# Changing a nanobody against an MGMT family protein

Target, an MGMT family protein from Gemmatimonas sp.: MSTRPAHPSTRSTRARSAVAKRDGAPAPHVKTLTDAKGSSYPPGRMLIASPLAVQDELASVPEGRVITAPQLRARLARRFGADYTCPITTGIFLRIVAEAALEEARAGEVPVWRVVSENGALLDKLPGGPERQAARLQAEGVAVVRRRSRWFVDDMEHVAMTG

Starting nanobody, numbered sequentially along the chain: QVQLVESGGGSVQPGGSLRLSCVVSGYTFSTFWTGWFRQVPGKGLEWVSGIIPETGKTYYADSVKGRFTISQDNAKNTVYLQMNSLKPEDTAMYYCAATRAELFADELENYWGKGTQVTVSS

Predicted structure:
């Protein structure tokens, strides 16, 4: 038996902007996971953050410093009393924040370029790409290097946020 | 390609100790959580212990609490399981498992090692 093809309704001129997604997202909330789900999610209290919570946390990263995705998640978890933060929704929220800043012509005010992967890798999927991120970090005095096909922060011990 | 390699298994008398290691290799990783599972021949897979690198929070199955300690060395991409006061019931194949969380991925990626045998007998 074949299933019906998935098929979205006709696209409307009212498709939500990134600003609308940022501002209309539900408040952060904590889910409790009582069993390990194979190897995917640990038990405990998982934060589902929000675009605004991610944006607010980024405001604490000063010029010349970087925050790793695990550090961002750990900081959010501490702020909201959770054991950890969902990595999938955090990425979604970070993209919404980046796109909303572009829509508002305020990309220079919301420091999404200061977010890096664990071990300092730059983010391939930020608006403007990893080359633009590298240029912005270099302008702040953060050393970056290219290894193979990726950019990395050169001295993470010096520039990464504490805690 | 991501690989998990366990080591440190072996044979030991009851009351003895072993330390298992799990080295996660590949290019750049963002490990969300790493854990140990075990399987006794003829039985199902049993979760033993886990650690969340981003918060340092550790977890243990009731059967191993107080005897096993999980820890990590992020510089070496290695997770350890210190097993003390070993009992015959701890005899099993021990598997390391890791969940990778790439930023902007649609779902988590799960990886398993091939296992290391632990045998506790007189």
């Amino acid at each position: 038996m074949s299933t019906r093809p998935a098929h979205p309704s006709t696209r409307s001129t009212r498709a939500r902007s990134a600003v609308a997604k940022r501002d209309g997202a539900p408040a952060p909330h904590v889910k409790t996971l009582t069993d390990a789900k194979g190897s995917s999610y640990p038990p405990g209290r998982m934060l589902i953050a929000s675009p605004l919570a991610v944006q607010d946390e980024l405001a604490s990263v000063p010029e010349g410093r970087v925050i790793t995705a695990p550090q961002l998640r750990a900081r959010l978890a501490r702020r909201f009393g959770a054991d950890y933060t969902c990595p999938i929704t955090t990425g979604i929220f970070l993209r919404i924040v980046a796109e909303a800043a572009l829509e508002e012509a305020r990309a220079g005010e919301v420091p999404v370029w200061r977010v890096v992967s664990e071990n300092g890798a730059l983010l391939d999927k930020l608006p403007g790409g990893p080359e633009r991120q590298a240029a912005r970090l270099q302008a702040e005095g953060v050393a970056v290097v290219r290894r193979r096909s990726r950019w990395f922060v050169d001295d993470m011990e010096h520039v990464a946020m504490t805690g | 390609q991501v690989q998990l390699v366990e080591s440190g298994g072996g044979s030991v008398q009851p009351g003895g100790s072993l330390r298992l290691s799990c080295v996660v290799s590949g290019y750049t990783f963002s490990t969300f959580w790493t854990g140990w599972f075990r399987q006794v021949p003829g039985k199902g897979l049993e979760w033993v212990s886990g650690i969340i690198p981003e918060t340092g929070k550790t977890y243990y199955a009731d059967s191993v609490k107080g005897r096993f300690t999980i820890s990590q060395d992020n510089a070496k991409n290695t997770v350890y399981l210190q097993m003390n006061s070993l009992k015959p019931e701890d005899t099993a194949m021990y598997y390391c498992a890791a969940t990778r969380a790439e930023l902007f991925a649609d779902e988590l990626e799960n990886y398993w090692g091939k296992g290391t045998q632990v045998t506790v007998s007189s």

All structures and effects on binding were computed predictions, and none was measured.

1. The first mutant combined W33Y in CDR1, E54R in CDR2 and D106Y in CDR3, and its predicted affinity was higher than that of the starting design. Y33 still lay against target S39, Y41 and P42, although it lacked the tryptophan's hydrogen bond to the S39 backbone. R54 kept contact with target P70, added Q71 and hydrogen-bonded to the G163 backbone. Where D106 had only grazed target I88, Y106 rested on I92, a nonpolar neighbour that plausibly suited a ring better than a carboxylate. The three contributions could not be separated, and all three changes entered the baseline.

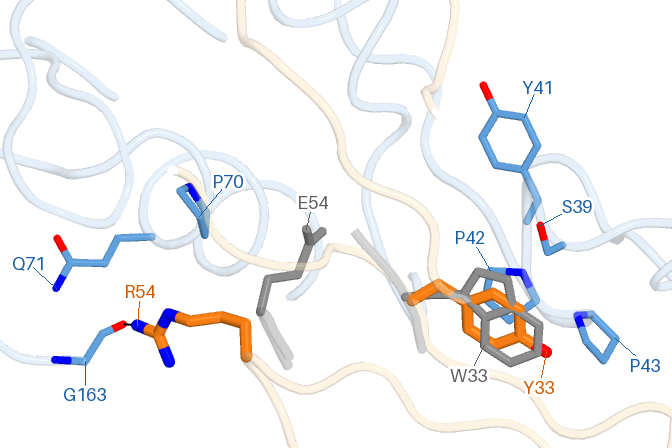
W33Y and E54R are shown with old side chains in gray, new ones in orange, and target residues including S39, Y41, P70 and G163 in blue. In every panel, a dashed line is a polar contact in that particular model; a bond that most other predictions lack is treated as absent in the text.

2. Y59F in CDR2, with T99S and N110S in CDR3, gave a much lower predicted affinity. In the baseline, Y59 lay on target P42 and P43, T99 touched target S40 and hydrogen-bonded to the S39 backbone, and N110 hydrogen-bonded to both serines. The mutant could not be placed reliably, so its contacts were unknown. Although conservative, each change removed atoms, and the shorter side chains may have fitted the target's serine loop poorly. The baseline was retained.

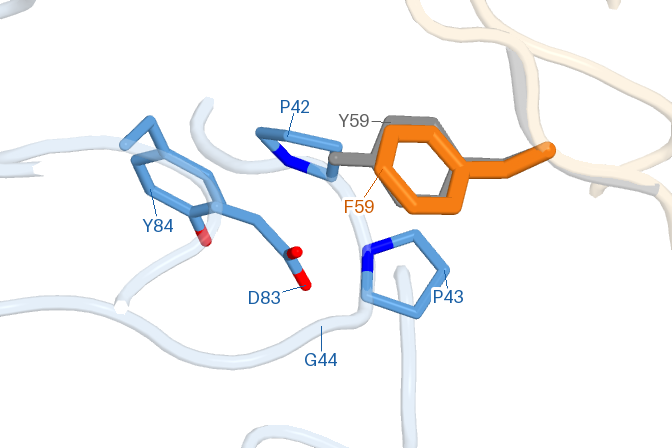
Y59F is overlaid on the baseline pose, near target P42, P43, D83 and Y84.

3. Two CDR3 changes, F104L and Y106W, lowered predicted affinity sharply and were discarded. F104 had sat among target G91, L94, R95, L123, K125 and L126, while Y106 had covered target I92. No dependable binding geometry emerged. Leucine may have been too small for the surface formed by the target's leucines and the aliphatic stems of its basic residues, or tryptophan too bulky at binder position 106.

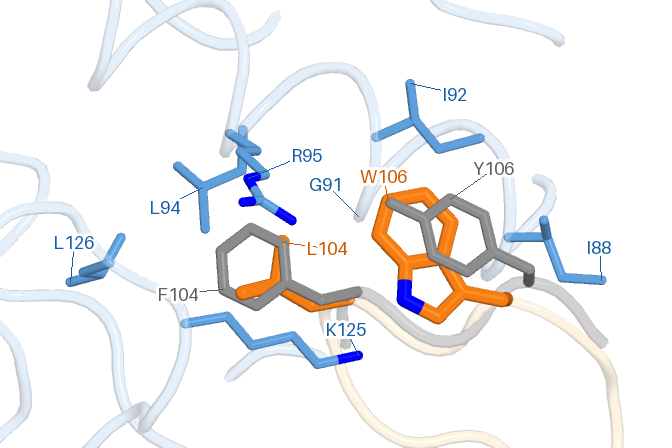
F104L and Y106W appear with target I92, L94, R95 and L126.

4. With T28S and F32H in CDR1 and Y59K in CDR2, predicted affinity was far lower, and the baseline stood. T28 had only brushed target N119, but F32 had nestled among target Y41, P42, Y84 and P87, and Y59 had covered target P42 and P43. The mutant's placement was uncertain. Aromatic faces stack well on prolines, so a more polar ring and a flexible cation may both have been poor substitutes.

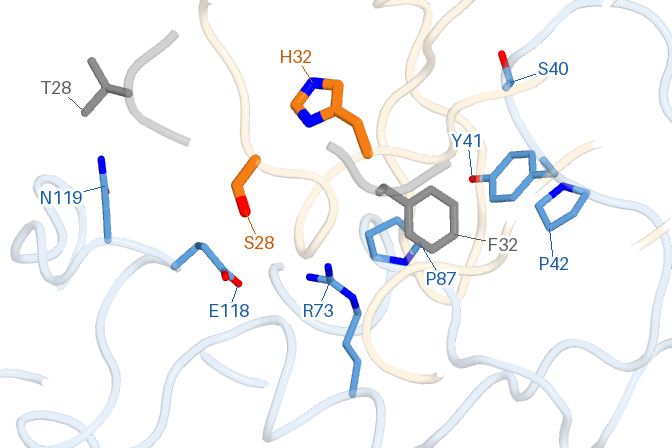
F32H and T28S are superimposed on the baseline pose, with target Y41, P42, P87 and N119.

5. A mutant carrying Y33W and the CDR2 changes I52Q and K57Y fell far below the baseline in predicted affinity and was set aside. I52 had touched target P42 and Y84, and K57 had formed a salt bridge with target D83. The new contacts could not be assigned. Since the starting design had accommodated W33, the likelier causes were the polar amide at a hydrophobic contact and the loss of the positive charge.

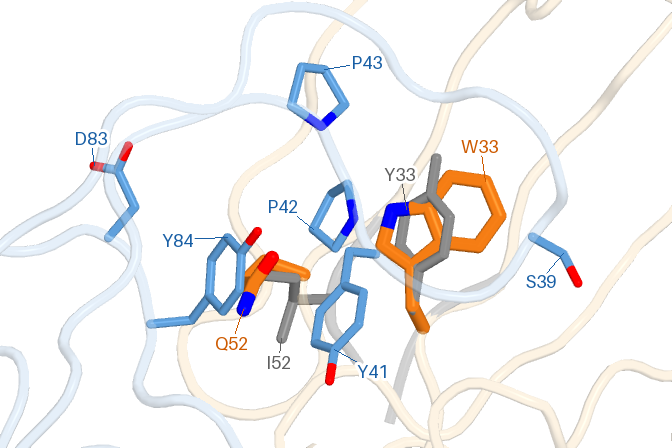
I52Q and Y33W are laid over the baseline pose, beside target S39, Y41, P42 and Y84.

6. Y33G, T99D and L103K together made predicted affinity much lower, and none was kept. The prediction offered no trustworthy complex, but the old contacts suggested three costs. Glycine removed the ring that had met target S39, Y41 and P42. Aspartate introduced a charge where T99 had bonded to the target's S39 backbone. Lysine put another where L103, in CDR3, had occupied the nonpolar patch of target A69, G91, L94 and L123.

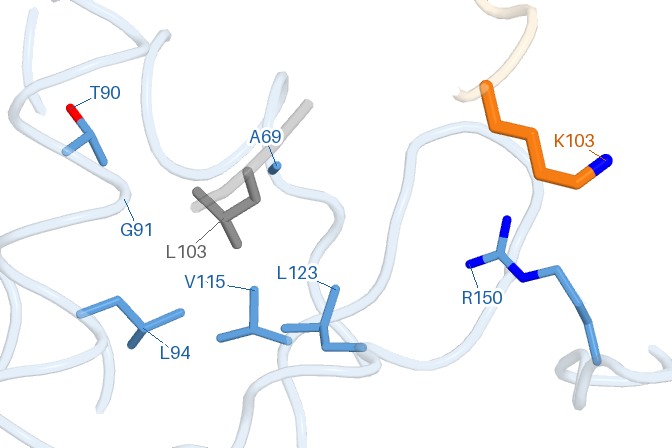
L103K is overlaid on the baseline pose, among target A69, G91, L94 and L123.

7. The CDR3 changes A105M, Y106I and L108K produced a large drop in predicted affinity, leaving the baseline in place. A105 had scarcely reached target I88, Y106 had rested on target I92, and L108 had contacted target S40, Y41, P87 and I88. With no reliable model of the complex, the cause remained open. Burying lysine on this mostly nonpolar surface could have been costly, as could reshaping the other two side chains.

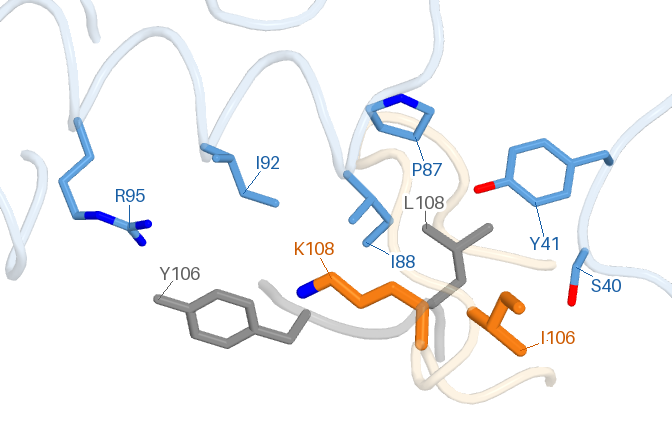
Y106I and L108K are superimposed on the baseline pose, near target Y41, P87, I88 and I92.

8. R54E, Y59W and L103I raised predicted affinity. The restored E54 gave up target Q71 and G163 but kept P70 and formed a salt bridge with R73. The larger ring of W59 extended from target P42 and P43 to D83 and Y84, and the residue hydrogen-bonded to the P43 backbone. I103 retained target A69, L94 and L123 while losing G91. Elsewhere, binder Y33 gained target S40, and binder T55 gained target Y84 and a hydrogen bond to the D83 backbone. A closer fit of CDR2 was a plausible explanation, though no change was tested alone. This mutant became the baseline.

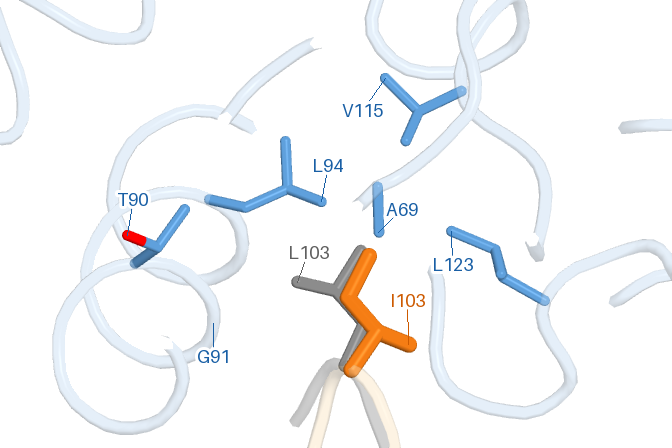
L103I is shown among target A69, G91, L94 and L123.

9. With R100V and L108P in CDR3, predicted affinity was higher, and both changes were carried forward. Neither residue at position 100 made a persistent contact with the target. P108 kept target S40 and I88 but lost Y41 and P87, so the contacts did not explain the gain. Proline restricts the backbone and may have helped hold the loop in a suitable shape, but an indirect effect of valine was also possible.

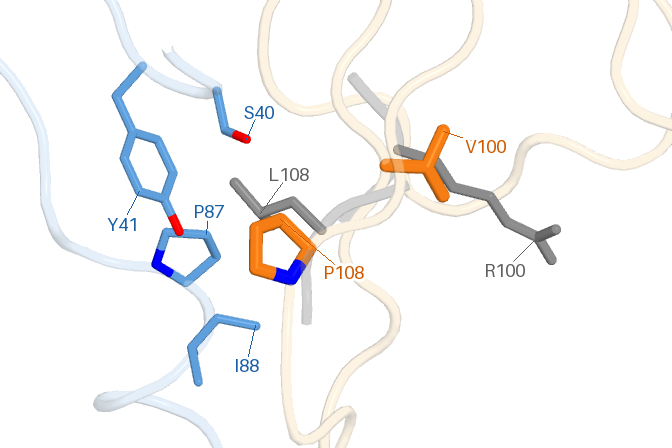
L108P and R100V appear with target S40, Y41, P87 and I88.

10. The neighbouring changes F32D and Y33W left predicted affinity far lower and were rejected. F32 had fitted among target Y41, R73, Y84 and P87, whereas D32 made only a salt bridge with R73, which binder E54 no longer engaged. W33 gained target S39, including a backbone hydrogen bond, and P43, but lost S40 and Y41. The mutant appeared to have sacrificed aromatic packing merely to exchange one salt bridge for another.

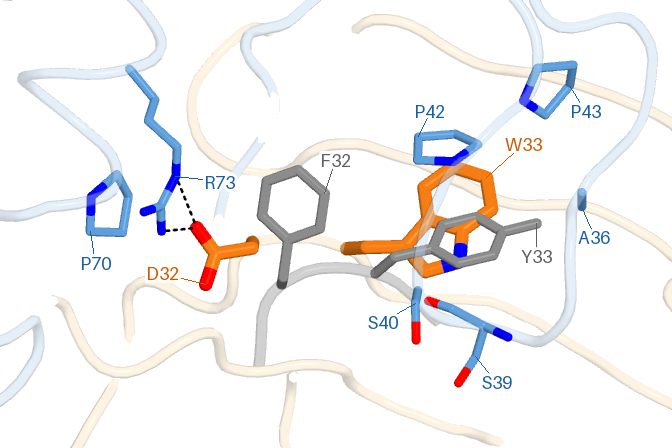
Y33W and F32D are drawn with target S39, P42, P43 and R73.

11. Pairing K57H with T99Q gave much lower predicted affinity, so the baseline was unchanged. H57 still touched target D83 but formed no salt bridge, as expected of a mostly neutral side chain. Q99 preserved the hydrogen bond to the target's S40 backbone without threonine's packing, and binder Y33 lost target S40 and Y41. Either the missing charge or a looser fit at this loop could have been responsible.

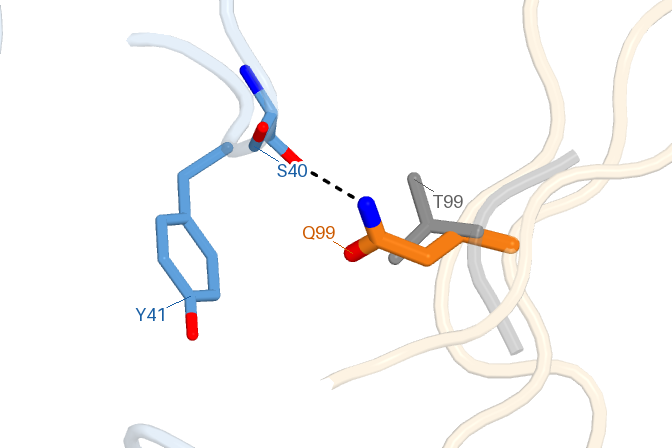
T99Q is shown beside target S40 and Y41.

12. For the CDR1 changes F29Y and F32I, predicted affinity fell steeply, and neither was adopted. F29 had lain against target N119 and A121, whereas Y29 only skimmed target E118. I32 held target Y41 and P87 but did not reach R73 or Y84. Hydrophobicity alone may have been insufficient at position 32, although the losses at position 29 confounded that inference.

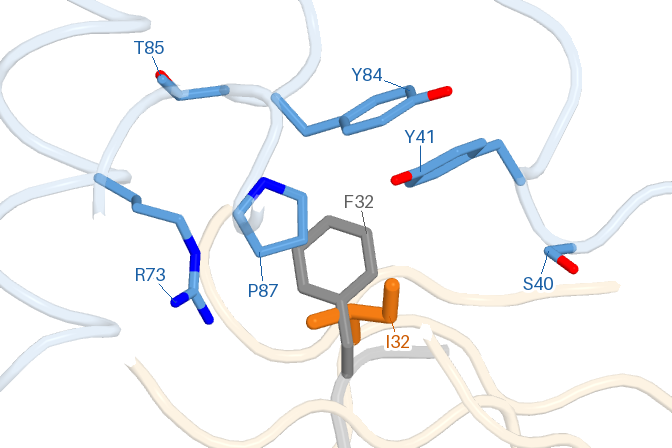
F32I appears among target Y41, R73, Y84 and P87.

13. The combination of F29Y, F32D and K57H had far lower predicted affinity than the baseline and was dropped. Its position on the target was unresolved. The changes plausibly disturbed three contacts at once: F29 with target N119 and A121, F32 with the surface around target Y41 and Y84, and K57 with target D83.

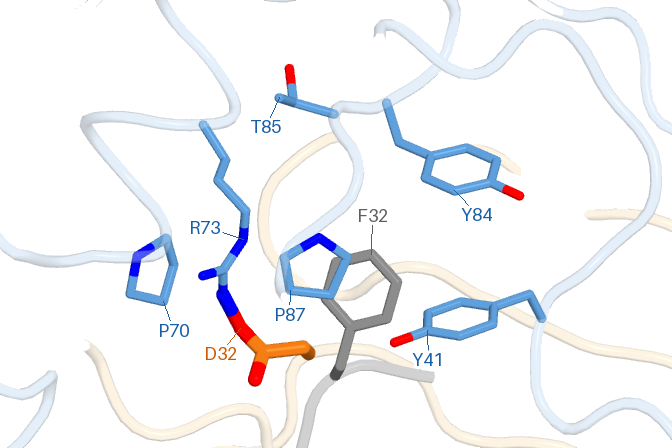
F32D is drawn near target Y41, R73, Y84 and P87.

14. When F29Y and F32D were joined by Y33W, predicted affinity was again much lower, and the baseline remained. Y29 made only glancing contact with target E118, D32 replaced binder E54 as the partner of target R73, and W33 retained only target P42 of the tyrosine's contacts. Diminished packing across CDR1 was the likely cost.

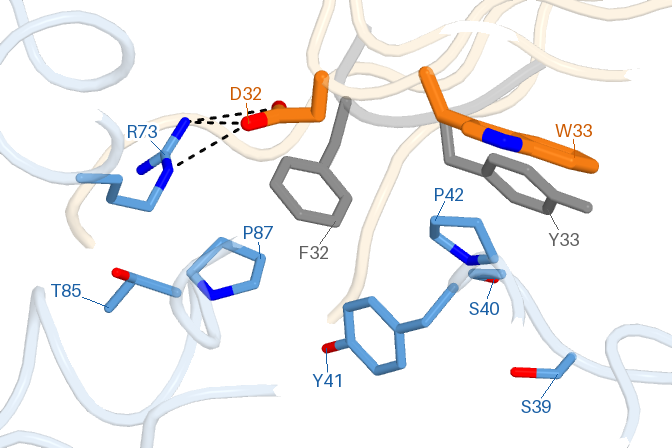
F32D and Y33W are shown with target S40, Y41, P42 and R73.

15. Y27S in CDR1, together with F32D and K57H, greatly lowered predicted affinity, and the mutant was not retained. Y27 had made no lasting target contact, though it might have supported the loop. No convincing complex was obtained, as with mutant 13. Both lacked the F32 ring and the K57 charge, which suggested a shared cause.

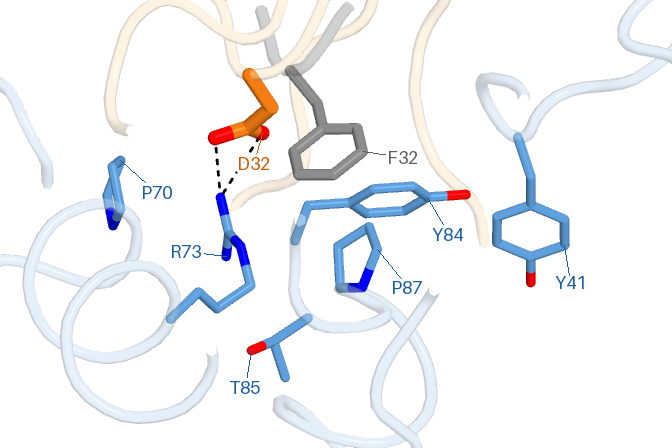
F32D appears beside target Y41, P70, R73 and Y84.

16. F29Y, F32D and T99Q yielded a predicted affinity far below that of the baseline, which was kept. The nanobody shifted on the target. Y29 merely grazed target E118 and R150, and Q99 touched target S40 and Y41 without the backbone hydrogen bond. Binder I52 lost target P42. Once more D32 paired with target R73 while binder E54 lost it, suggesting that the two acids competed for one partner.

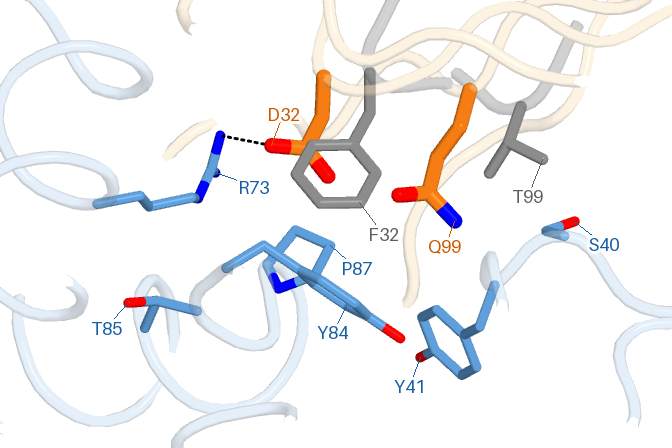
F32D and T99Q are drawn with target S40, Y41, R73 and Y84.

The best design was mutant 9, which differed from the start by W33Y, Y59W, R100V, L103I, D106Y and L108P. Its predicted affinity was far higher than that of the starting nanobody, and its interface was modelled with confidence.

Final sequence: QVQLVESGGGSVQPGGSLRLSCVVSGYTFSTFYTGWFRQVPGKGLEWVSGIIPETGKTWYADSVKGRFTISQDNAKNTVYLQMNSLKPEDTAMYYCAATVAEIFAYEPENYWGKGTQVTVSS

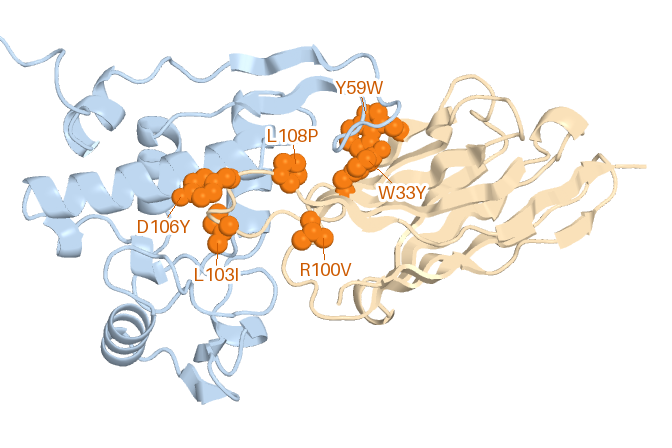
The whole final complex is shown with the target in pale blue, the binder in pale orange and the side chains that differ from the start as orange spheres.

The predictions favored a binder that covered the target's tyrosines and prolines (Y41, P42, P43, Y84 and P87) with aromatic side chains at positions 32, 33 and 59, supported by I52. They also favored hydrophobic residues at binder positions 103 and 104, here isoleucine and phenylalanine, on the patch around target L94 and L123. Polar contacts completed the interface: binder E54 and K57 paired with target R73 and D83, respectively, and binder T99 and N110 hydrogen-bonded to target S40. Binder F29 lay on target N119 and A121, and proline was accommodated at binder position 108.

Because the changes came in groups, the preferences at single positions remained inferences. The predictions argued most consistently against replacing F32, even with an acid able to reach target R73. They also discouraged putting lysine at binder positions 59, 103 or 108, shrinking F104, removing the charge of K57, and altering T99 beside the target's serine loop.